Substitutions in a minibinder against riboflavin kinase

The binder covered a surface of riboflavin kinase, from Endopterygota, made up of one face of a helix, several strands and the loops around them. The helix offered mostly nonpolar side chains, while the strands and loops mixed nonpolar, polar and charged groups.

Target sequence: MTGFSVFSRLQVSQTLRKLQPQRCTQMTNRGLPHFAQGKVVKGFGRGSKELGIPTANFDEDVVGNLPEETEPGVYFGFAQIENGPIYKMVMSVGWNPFYKNTKKSMETYIIHKFDEDFYGKILKVVMLGYLRSEKDFKSVEDLIQAINNDVLEAQTKLDEEQFAKYKCDHFFTS

Starting minibinder, 64 residues: SEEEKEREEARKMGEKVIKFLKENKDKAEEYLSLMMVLLPRQFRREFGFDDEKSFKRVMKVVNQ

The predicted pose of the binder on its target:
């Protein structure tokens, strides 16, 4: 294991480029899987201790680590609050208008009914798949159908072995 | 005017959403939470679902 001191600068550069899908590295899955963790912060006044709303936002540093390839849209994956159970989640990725679309946003809905908020607690997420792009809805029926489809598709996909194995990932156990 | 027409359409959409939530009270909190995550932010503001205060107001109306 002493080889890192003799690695050429070129070999290190090529390794770093393979780990950063910015240029010559072929990326097919929008920078997925993507692992993120951080304190749950108040997002534009959402979340209420009285209502136990299961929405969660990360601070700007965590959001800033999203790969450029992670385009706006609706994603699915797993979420964990502190050392609690691992839940299915849906997440929207969008542009933050406060920063004039120079920074993305991440808003997570954990598919579980909580008795209390988790503001200030550590949230771990893994983003595993993409459901759809952002949509404009012209009727409430279309809106509700899209929401139901998002949740159903996320829950169904996350039971597949290729995704369900991430519940045992050491990211959540460490 | 076009602005007045757009505002009226947004109001009608908001009323239809509230009607849906009233017809589905057992899941209303869940649906509203999902809307606040999954809708584009521009639409959330137009429909009045853009912060904690508006969330509480809508749920109060739904539970009347």
């Amino acid at each position: 294991m002493t080889g890192f001191s003799v690695f050429s600068r070129l070999q290190v550069s090529q390794t770093l480029r393979k780990l950063q899908p910015q240029r010559c590295t072929q990326m097919t899955n929008r920078g997925l899987p993507h692992f993120a963790q951080g304190k749950v912060v108040k997002g534009f006044g959402r979340g209420s201790k009285e209502l136990g709303i299961p929405t969660a936002n990360f601070d700007e540093d965590v959001v800033g680590n999203l790969p450029e390839e992670t385009e706006p849209g609706v994603y699915f994956g797993f979420a964990q609050i502190e050392n609690g159970p691992i839940y299915k989640m849906v997440m929207s990725v969008g542009w933050n208008p406060f920063y004039k679309n120079t920074k993305k946003s991440m808003e997570t809905y954990i598919i579980h009914k909580f008795d209390e908020d988790f503001y200030g607690k550590i949230l771990k997420v893994v983003m595993l798949g993409y459901l759809r792009s952002e949509k404009d809805f012209k009727s409430v029926e279309d809106l509700i159908q899209a929401i139901n489809n998002d949740v159903l598709e996320a829950q169904t996909k996350l039971d597949e072995e290729q995704f369900a194995k991430y519940k045992c990932d050491h990211f959540f156990t460490s | 005017s076009e602005e007045e027409k757009e505002r009226e359409e947004a109001r009608k959409m908001g009323e239809k959403v509230i009607k849906f939530l009233k017809e589905n009270k057992d899941k209303a909190e869940e649906y509203l939470s999902l809307m606040m995550v999954l809708l584009p932010r521009q639409f959330r503001r137009e429909f009045g679902f853009d912060d904690e205060k508006s969330f509480k107001r809508v749920m109060k109306v739904v539970n009347q």

All the structures and binding effects described here came from computational prediction, and none was measured. Each variant carried one substitution in the binder and was compared with the running best, which was initially the starting design.

E52S changed the binder's Glu52, in its fourth helix, which lay against the target's Gly47 and Ser48 and hydrogen-bonded to the serine. In summary, E52S was a predicted improvement, and it became the running best. The serine only grazed the target's loop from Gly43 to Gly45. Elsewhere, the backbone of the binder's Leu38 gained a hydrogen bond to the target's Arg132, and the binder's Arg41 paired with the target's Asp136. The shorter side chain may have let the binder settle more favorably.

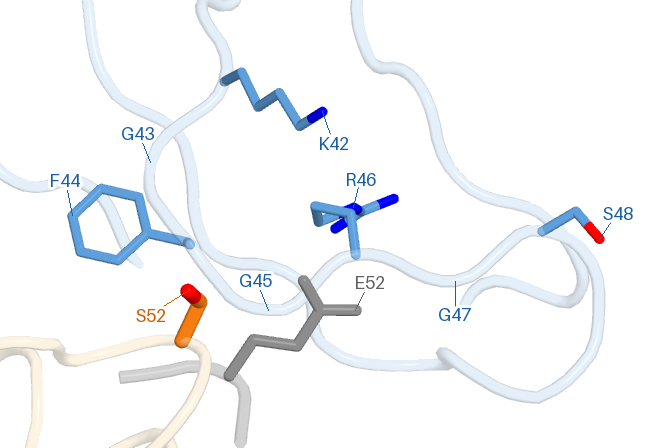
E52S beside the target's Lys42 to Ser48, with the old side chain gray, the new one orange and target residues blue. Throughout, dashed lines are the polar contacts of just the one model drawn; the text goes by what most predictions agree on, which may be fewer bonds.

Q42H replaced Gln42, in the binder's third helix, which rested on the target's Asp136 and hydrogen-bonded to the backbone of its Phe137. The variant's predicted grip was far looser than before. Histidine bonded to Asp136 but lost the link to Phe137, suggesting that its rigid ring could not place a donor where the flexible glutamine had.

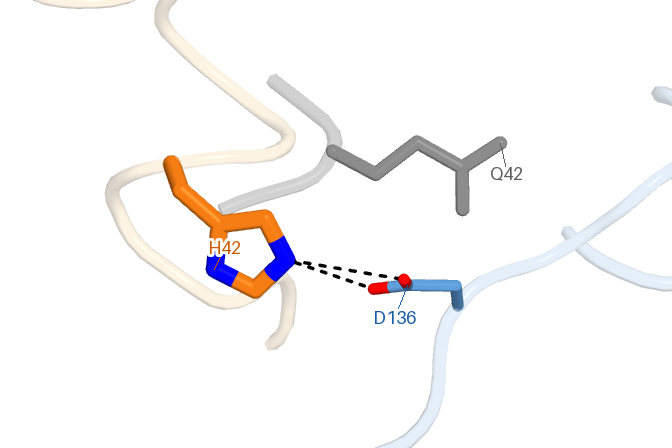
Q42H near the target's Asp136, with the old binder laid onto the new pose.

R41E reversed the charge of the binder's Arg41, which formed a salt bridge with the target's Asp136. For this binder, R41E was predicted to be about neutral, and it was not kept. The glutamate merely brushed the target's Trp95. The salt bridge therefore seemed dispensable, as ion pairs often are when water can solvate both partners.

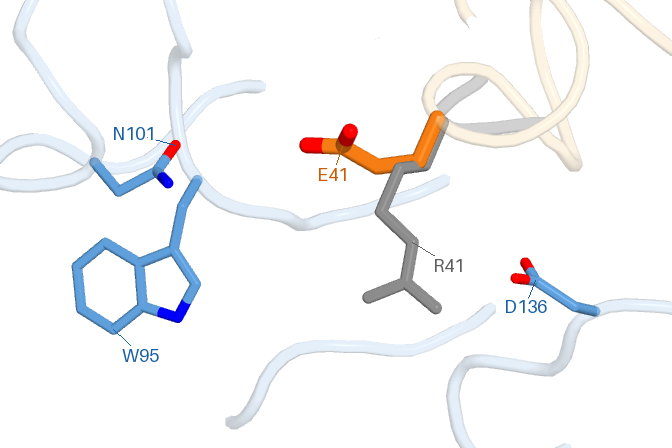
R41E with the target's Trp95, Asn101 and Asp136.

Q42T returned to the binder's Gln42 and its contacts with the target's Asp136 and Phe137. Predicted binding went down sharply. Threonine made no lasting contact, and the binder shifted on the target. Although polar, threonine was probably too short to reach the backbone of Phe137, the same partner that histidine had lost.

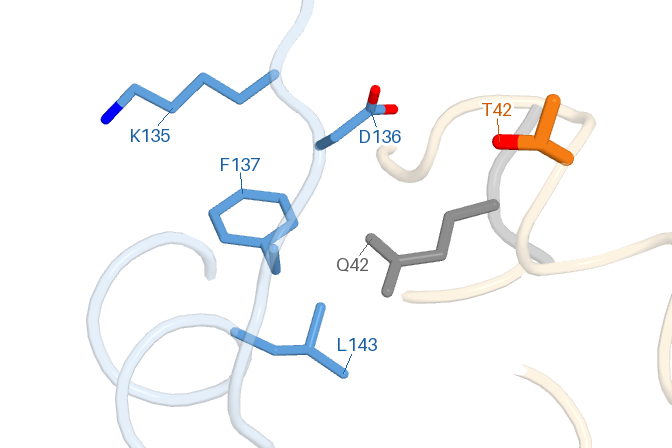
Q42T with the target's Lys135, Asp136, Phe137 and Leu143.

R45T altered Arg45, in the binder's third helix, which also formed a salt bridge with the target's Asp136. The model's verdict was a large setback. Threonine found no stable partner and the pose moved. Given the tolerance at position 41, Arg45 appeared to be the more important positive charge facing this aspartate.

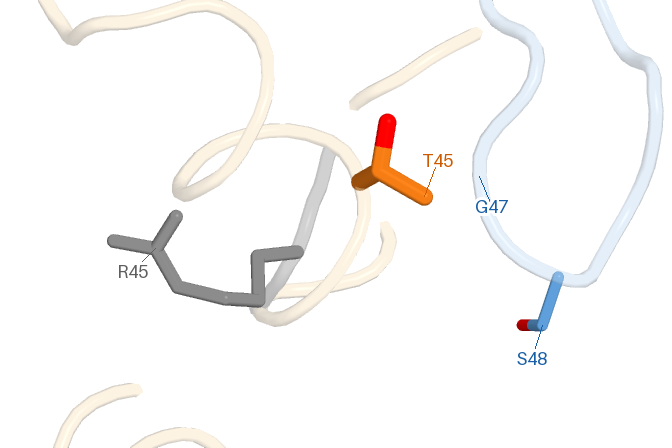
R45T with the target's Gly47 and Ser48, the old binder laid onto the new pose.

F55Y added a hydroxyl to Phe55, in the binder's fourth helix, which lay against the target's Ile53. The modelled grip was much looser than before. Tyrosine did not hold the contact, and the binder changed position. A polar tip may have been hard to accommodate at this nonpolar spot.

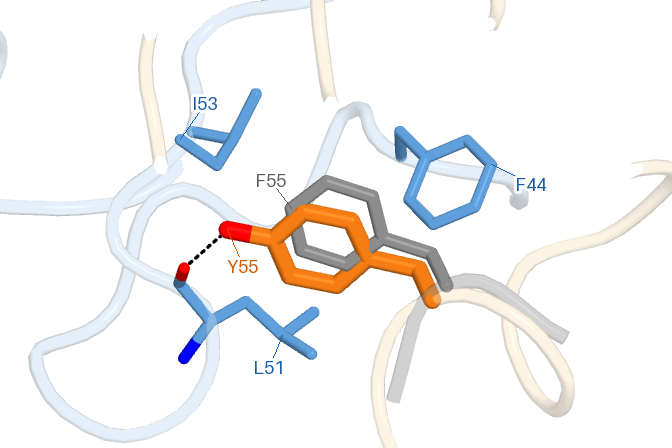
F55Y with the target's Phe44, Leu51 and Ile53.

L34I exchanged Leu34, in the binder's second helix, for its isomer; the leucine nestled against the target's Tyr109, Ile147 and Val151. L34I was predicted to hinder binding severely. Isoleucine kept Tyr109 and Ile147 but lost Val151. Since it branches closer to the backbone, the likely problem was shape.

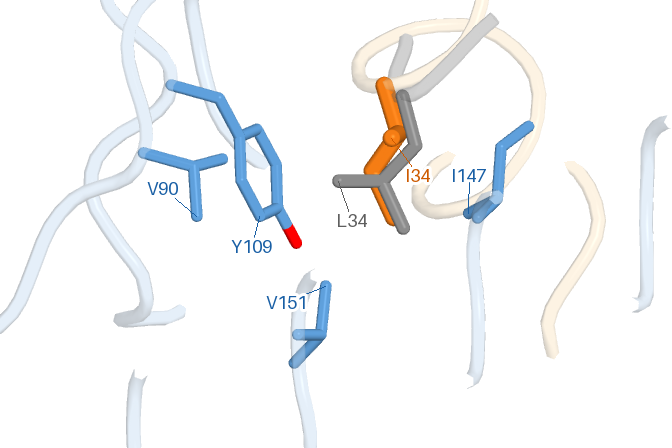
L34I with the target's Val90, Tyr109, Ile147 and Val151.

L34D put a negative charge in place of the same leucine, among the target's Tyr109, Ile147 and Val151. Computed binding fell steeply. Aspartate lost Tyr109, and the binder's Val37 came away from the target's Thr55 and Glu107. Like isoleucine, it seemed to fill the site incompletely, with the probable added cost of stripping water from a charge.

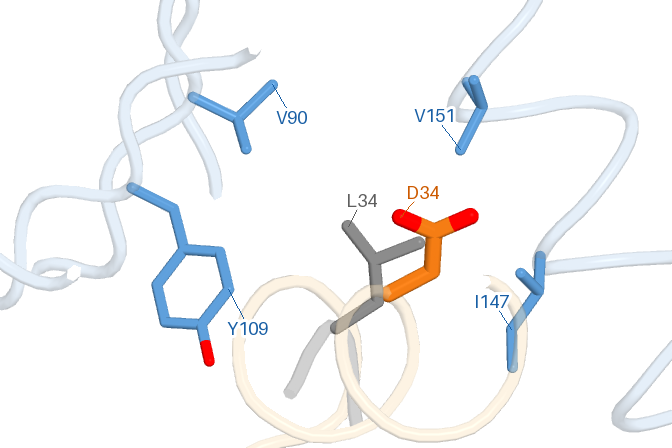
L34D with the target's Val90, Tyr109, Ile147 and Val151.

M13W enlarged Met13, in the binder's first helix, which touched the target's Lys138, Ser139, Val140 and Leu143. This amounted to a predicted setback. Tryptophan hydrogen-bonded to the backbone of the target's Phe137 but gave up Ser139 and Val140. The new bond apparently did not repay the packing that the pliable methionine had provided.

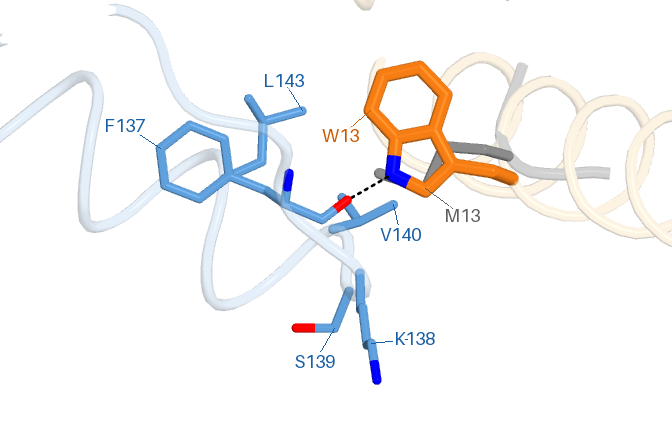
M13W with the target's Phe137 to Val140 and Leu143.

R44K changed Arg44, in the binder's third helix, which formed a salt bridge with the target's Glu107. The expected grip was about as tight as before, and the running best stood. Lysine kept the charge but made no persistent contact, so this ion pair probably contributed little.

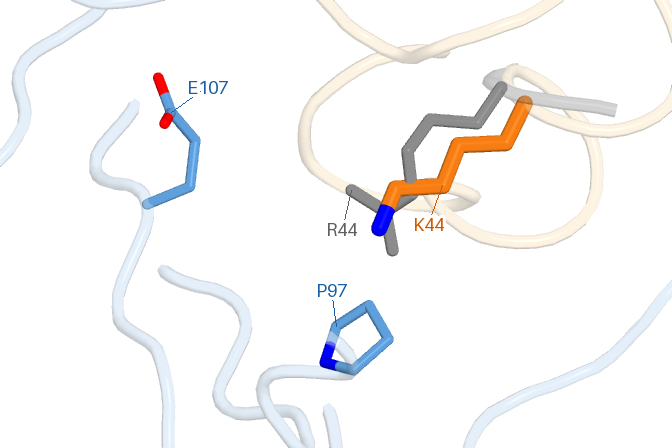
R44K with the target's Pro97 and Glu107.

V37T replaced Val37, in the binder's second helix, which sat against the target's Thr55, Glu107 and Tyr109 and made a backbone hydrogen bond to its Ser92. For this binder, V37T was predicted to hinder binding greatly. Threonine retained those contacts, although the binder's Leu38 lost its bond to the target's Arg132. Threonine has nearly the shape of valine, so the cost may have come from enclosing a hydroxyl where a methyl had been.

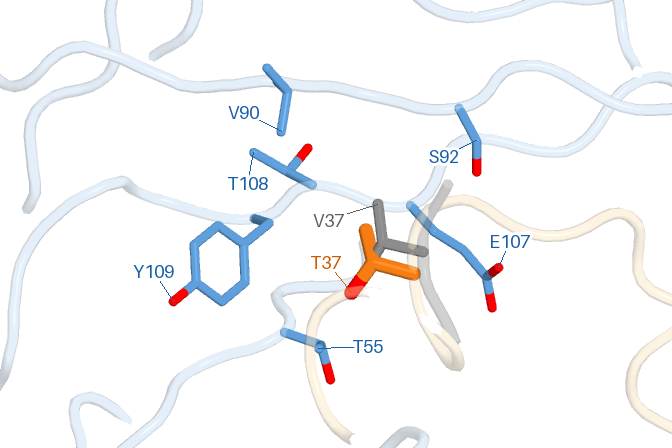
V37T with the target's Thr55, Val90, Ser92 and Glu107 to Tyr109.

P40G removed the ring of Pro40, at the start of the binder's third helix, which only skimmed the target's Ser92. Binding went far down in the prediction. Glycine had no consistent contact, but so small a loss hardly explained the result. Proline restricts the backbone and glycine frees it, so Pro40 may have held this turn in shape.

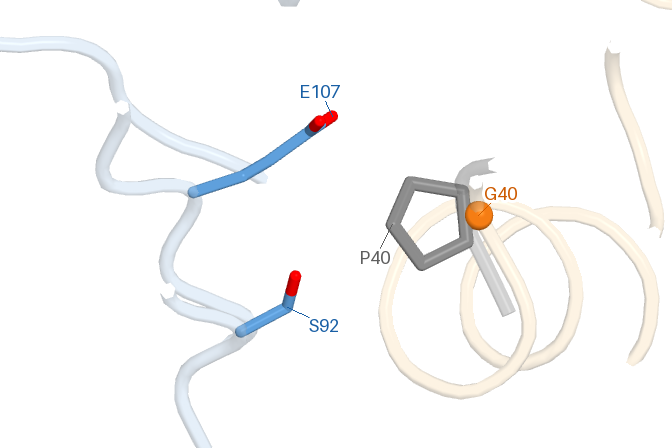
P40G with the target's Ser92 and Glu107.

M36Q made a polar residue of Met36, in the binder's second helix, which leaned on the target's Thr55. The computed result was a major setback. Glutamine came only lightly against the target's Arg46 and Glu107. Despite its similar length, the amide was presumably a poor stand-in for methionine's nonpolar end.

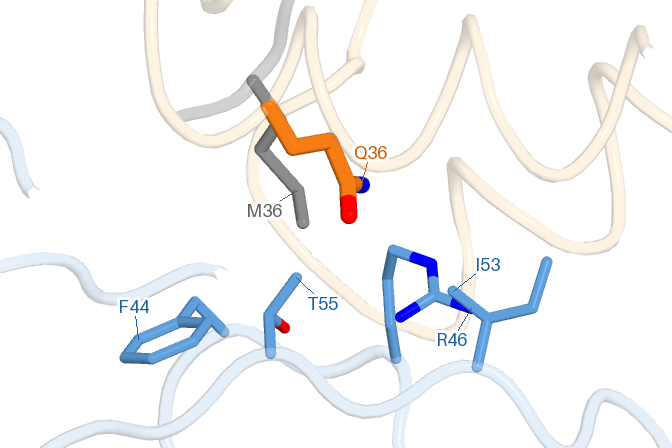
M36Q with the target's Phe44, Arg46, Ile53 and Thr55.

Y31I replaced Tyr31, in the binder's second helix, which lay on the target's Ile144 and hydrogen-bonded to its Asn148. The predicted hold on the target was far looser. Isoleucine scarcely reached Ile144, the hydrogen bond vanished and the pose shifted. Tyrosine probably suited this helix by offering both a ring and a hydroxyl, though this variant could not separate their roles.

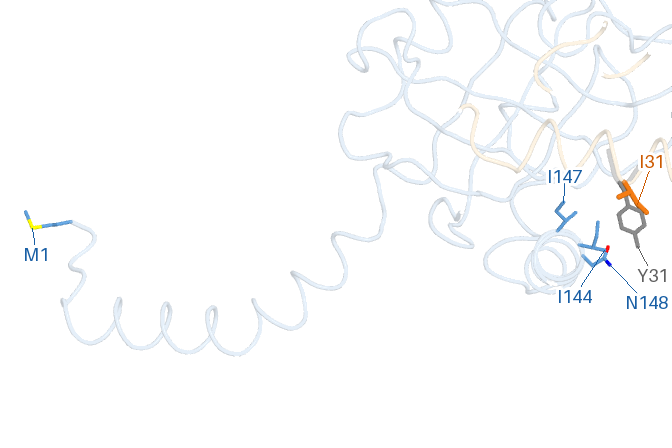
Y31I with the target's Ile144, Ile147 and Asn148.

F20L trimmed Phe20, in the binder's first helix, which covered the target's Val140 and Ile144. F20L was expected to hinder binding strongly. Leucine touched the same residues, so its own contacts did not explain the drop. The binder's Met13 lost the target's Leu143, hinting that the larger ring had helped to position the helix.

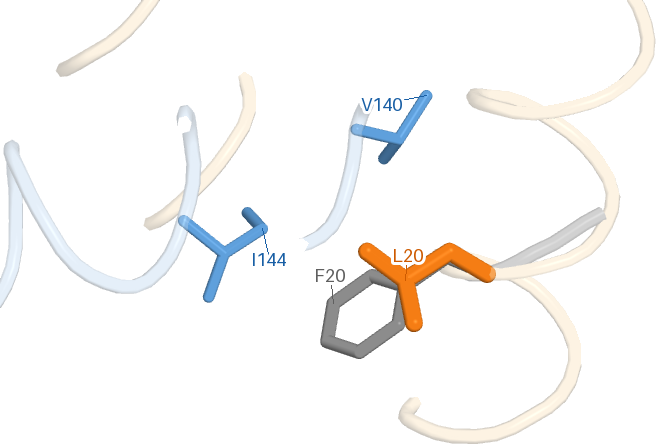
F20L with the target's Val140 and Ile144.

L39F enlarged Leu39, in the loop between the binder's second and third helices, which contacted the target's Phe137, Leu143 and Ile147. Predicted binding went up, and this variant, which retained Ser52, became the running best. Phenylalanine kept those partners and also reached the target's Arg132, Lys135 and Ala146, while the binder's Arg41 gained a backbone hydrogen bond involving the target's Glu134. The ring probably filled space that leucine had left empty.

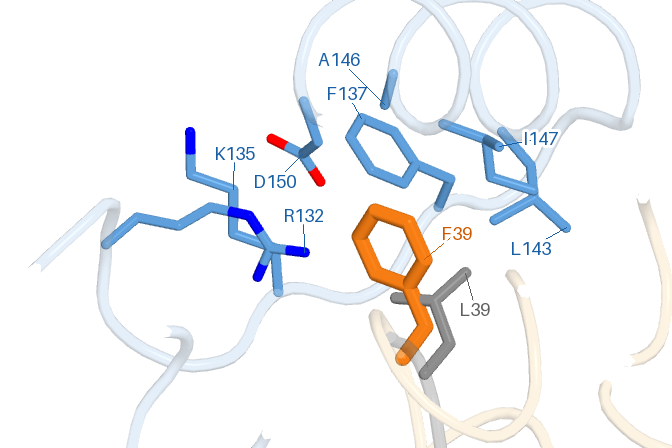
L39F with the target's Arg132, Lys135, Phe137, Leu143, Ala146, Ile147 and Asp150.

R45H revisited the binder's Arg45, still paired with the target's Asp136. In summary, it was a large predicted setback. Histidine, like threonine earlier, held no contact. Both are shorter than arginine and usually uncharged, which supported the inference that this position needed reach and positive charge.

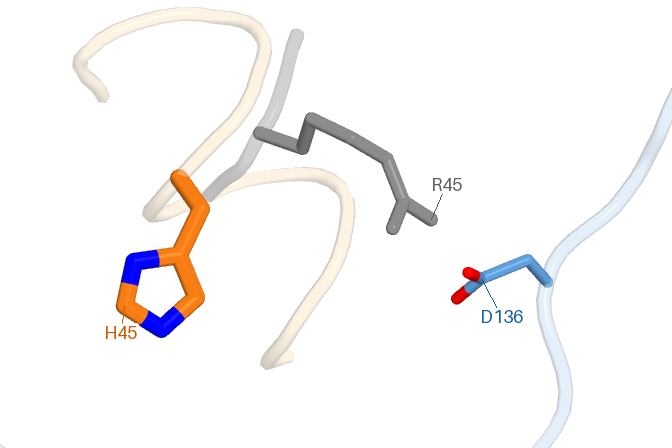
R45H with the target's Asp136.

D51V changed Asp51, in the binder's fourth helix, which touched the target's Phe44 and sat near the like charge of its Glu107. The modelled grip was not appreciably tighter or looser, and Asp51 stayed. Valine kept the Phe44 contact and removed the charge, so any repulsion had probably been weak.

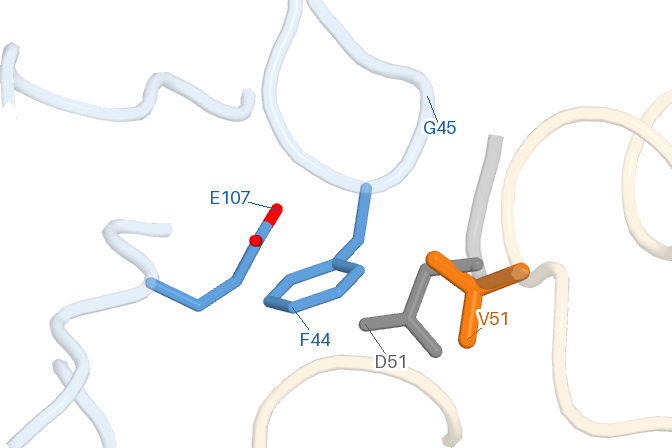
D51V with the target's Phe44, Gly45 and Glu107.

E30V replaced Glu30, in the binder's second helix, which just grazed the target's Tyr109. For this binder, E30V was essentially neutral in the prediction and was not adopted. Valine touched Tyr109 just as lightly, suggesting a position too peripheral for its chemistry to matter much.

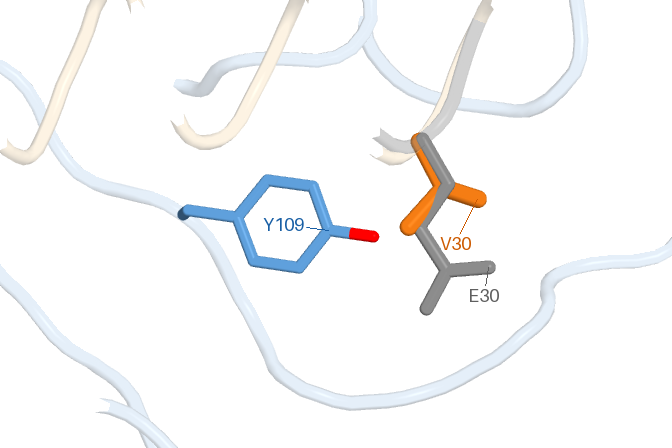
E30V with the target's Tyr109.

The best design overall carried E52S and L39F. It was predicted to bind far better than the starting design, and its interface was modelled with confidence.

Final sequence: SEEEKEREEARKMGEKVIKFLKENKDKAEEYLSLMMVLFPRQFRREFGFDDSKSFKRVMKVVNQ

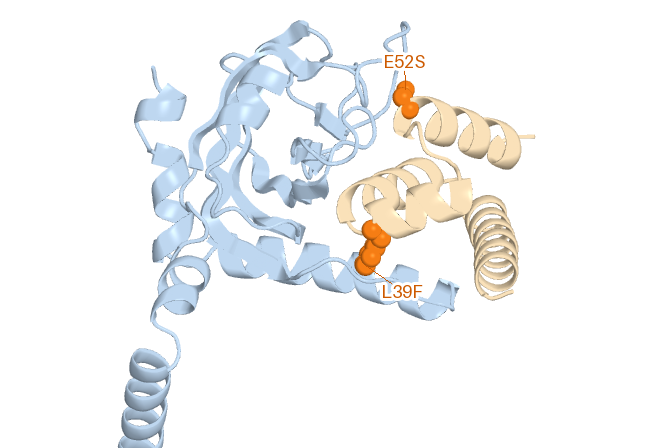
The final complex, with the target pale blue, the binder pale orange and the side chains that differ from the start as orange spheres.

Taken together, the predictions favored closely fitted nonpolar side chains along the target's helix and strands. On the binder, these were Phe39 beside the target's Phe137, Leu143 and Ala146; Leu34 between its Tyr109, Ile147 and Val151; Met13 and Phe20 around its Val140; Met36 and Val37 at its Thr55; and Phe55 on its Ile53. The favored polar contacts ran from the binder's Tyr31 to the target's Asn148, from Gln42 to the backbone of the target's Phe137, and from Arg45 to the target's Asp136. The predictions also preferred proline to glycine at binder position 40, and serine to glutamate at 52, beside the target's glycine-rich loop.

Binder positions 30, 41, 44 and 51 tolerated the substitutions tried. The predictions argued against polar groups at 34, 36, 37 and 55, shorter side chains at 20, 31, 42 and 45, and even a change of branching at 34. Extra bulk was favored at 39, where the ring added to the existing packing, and disfavored at 13, where it gave some of that packing up.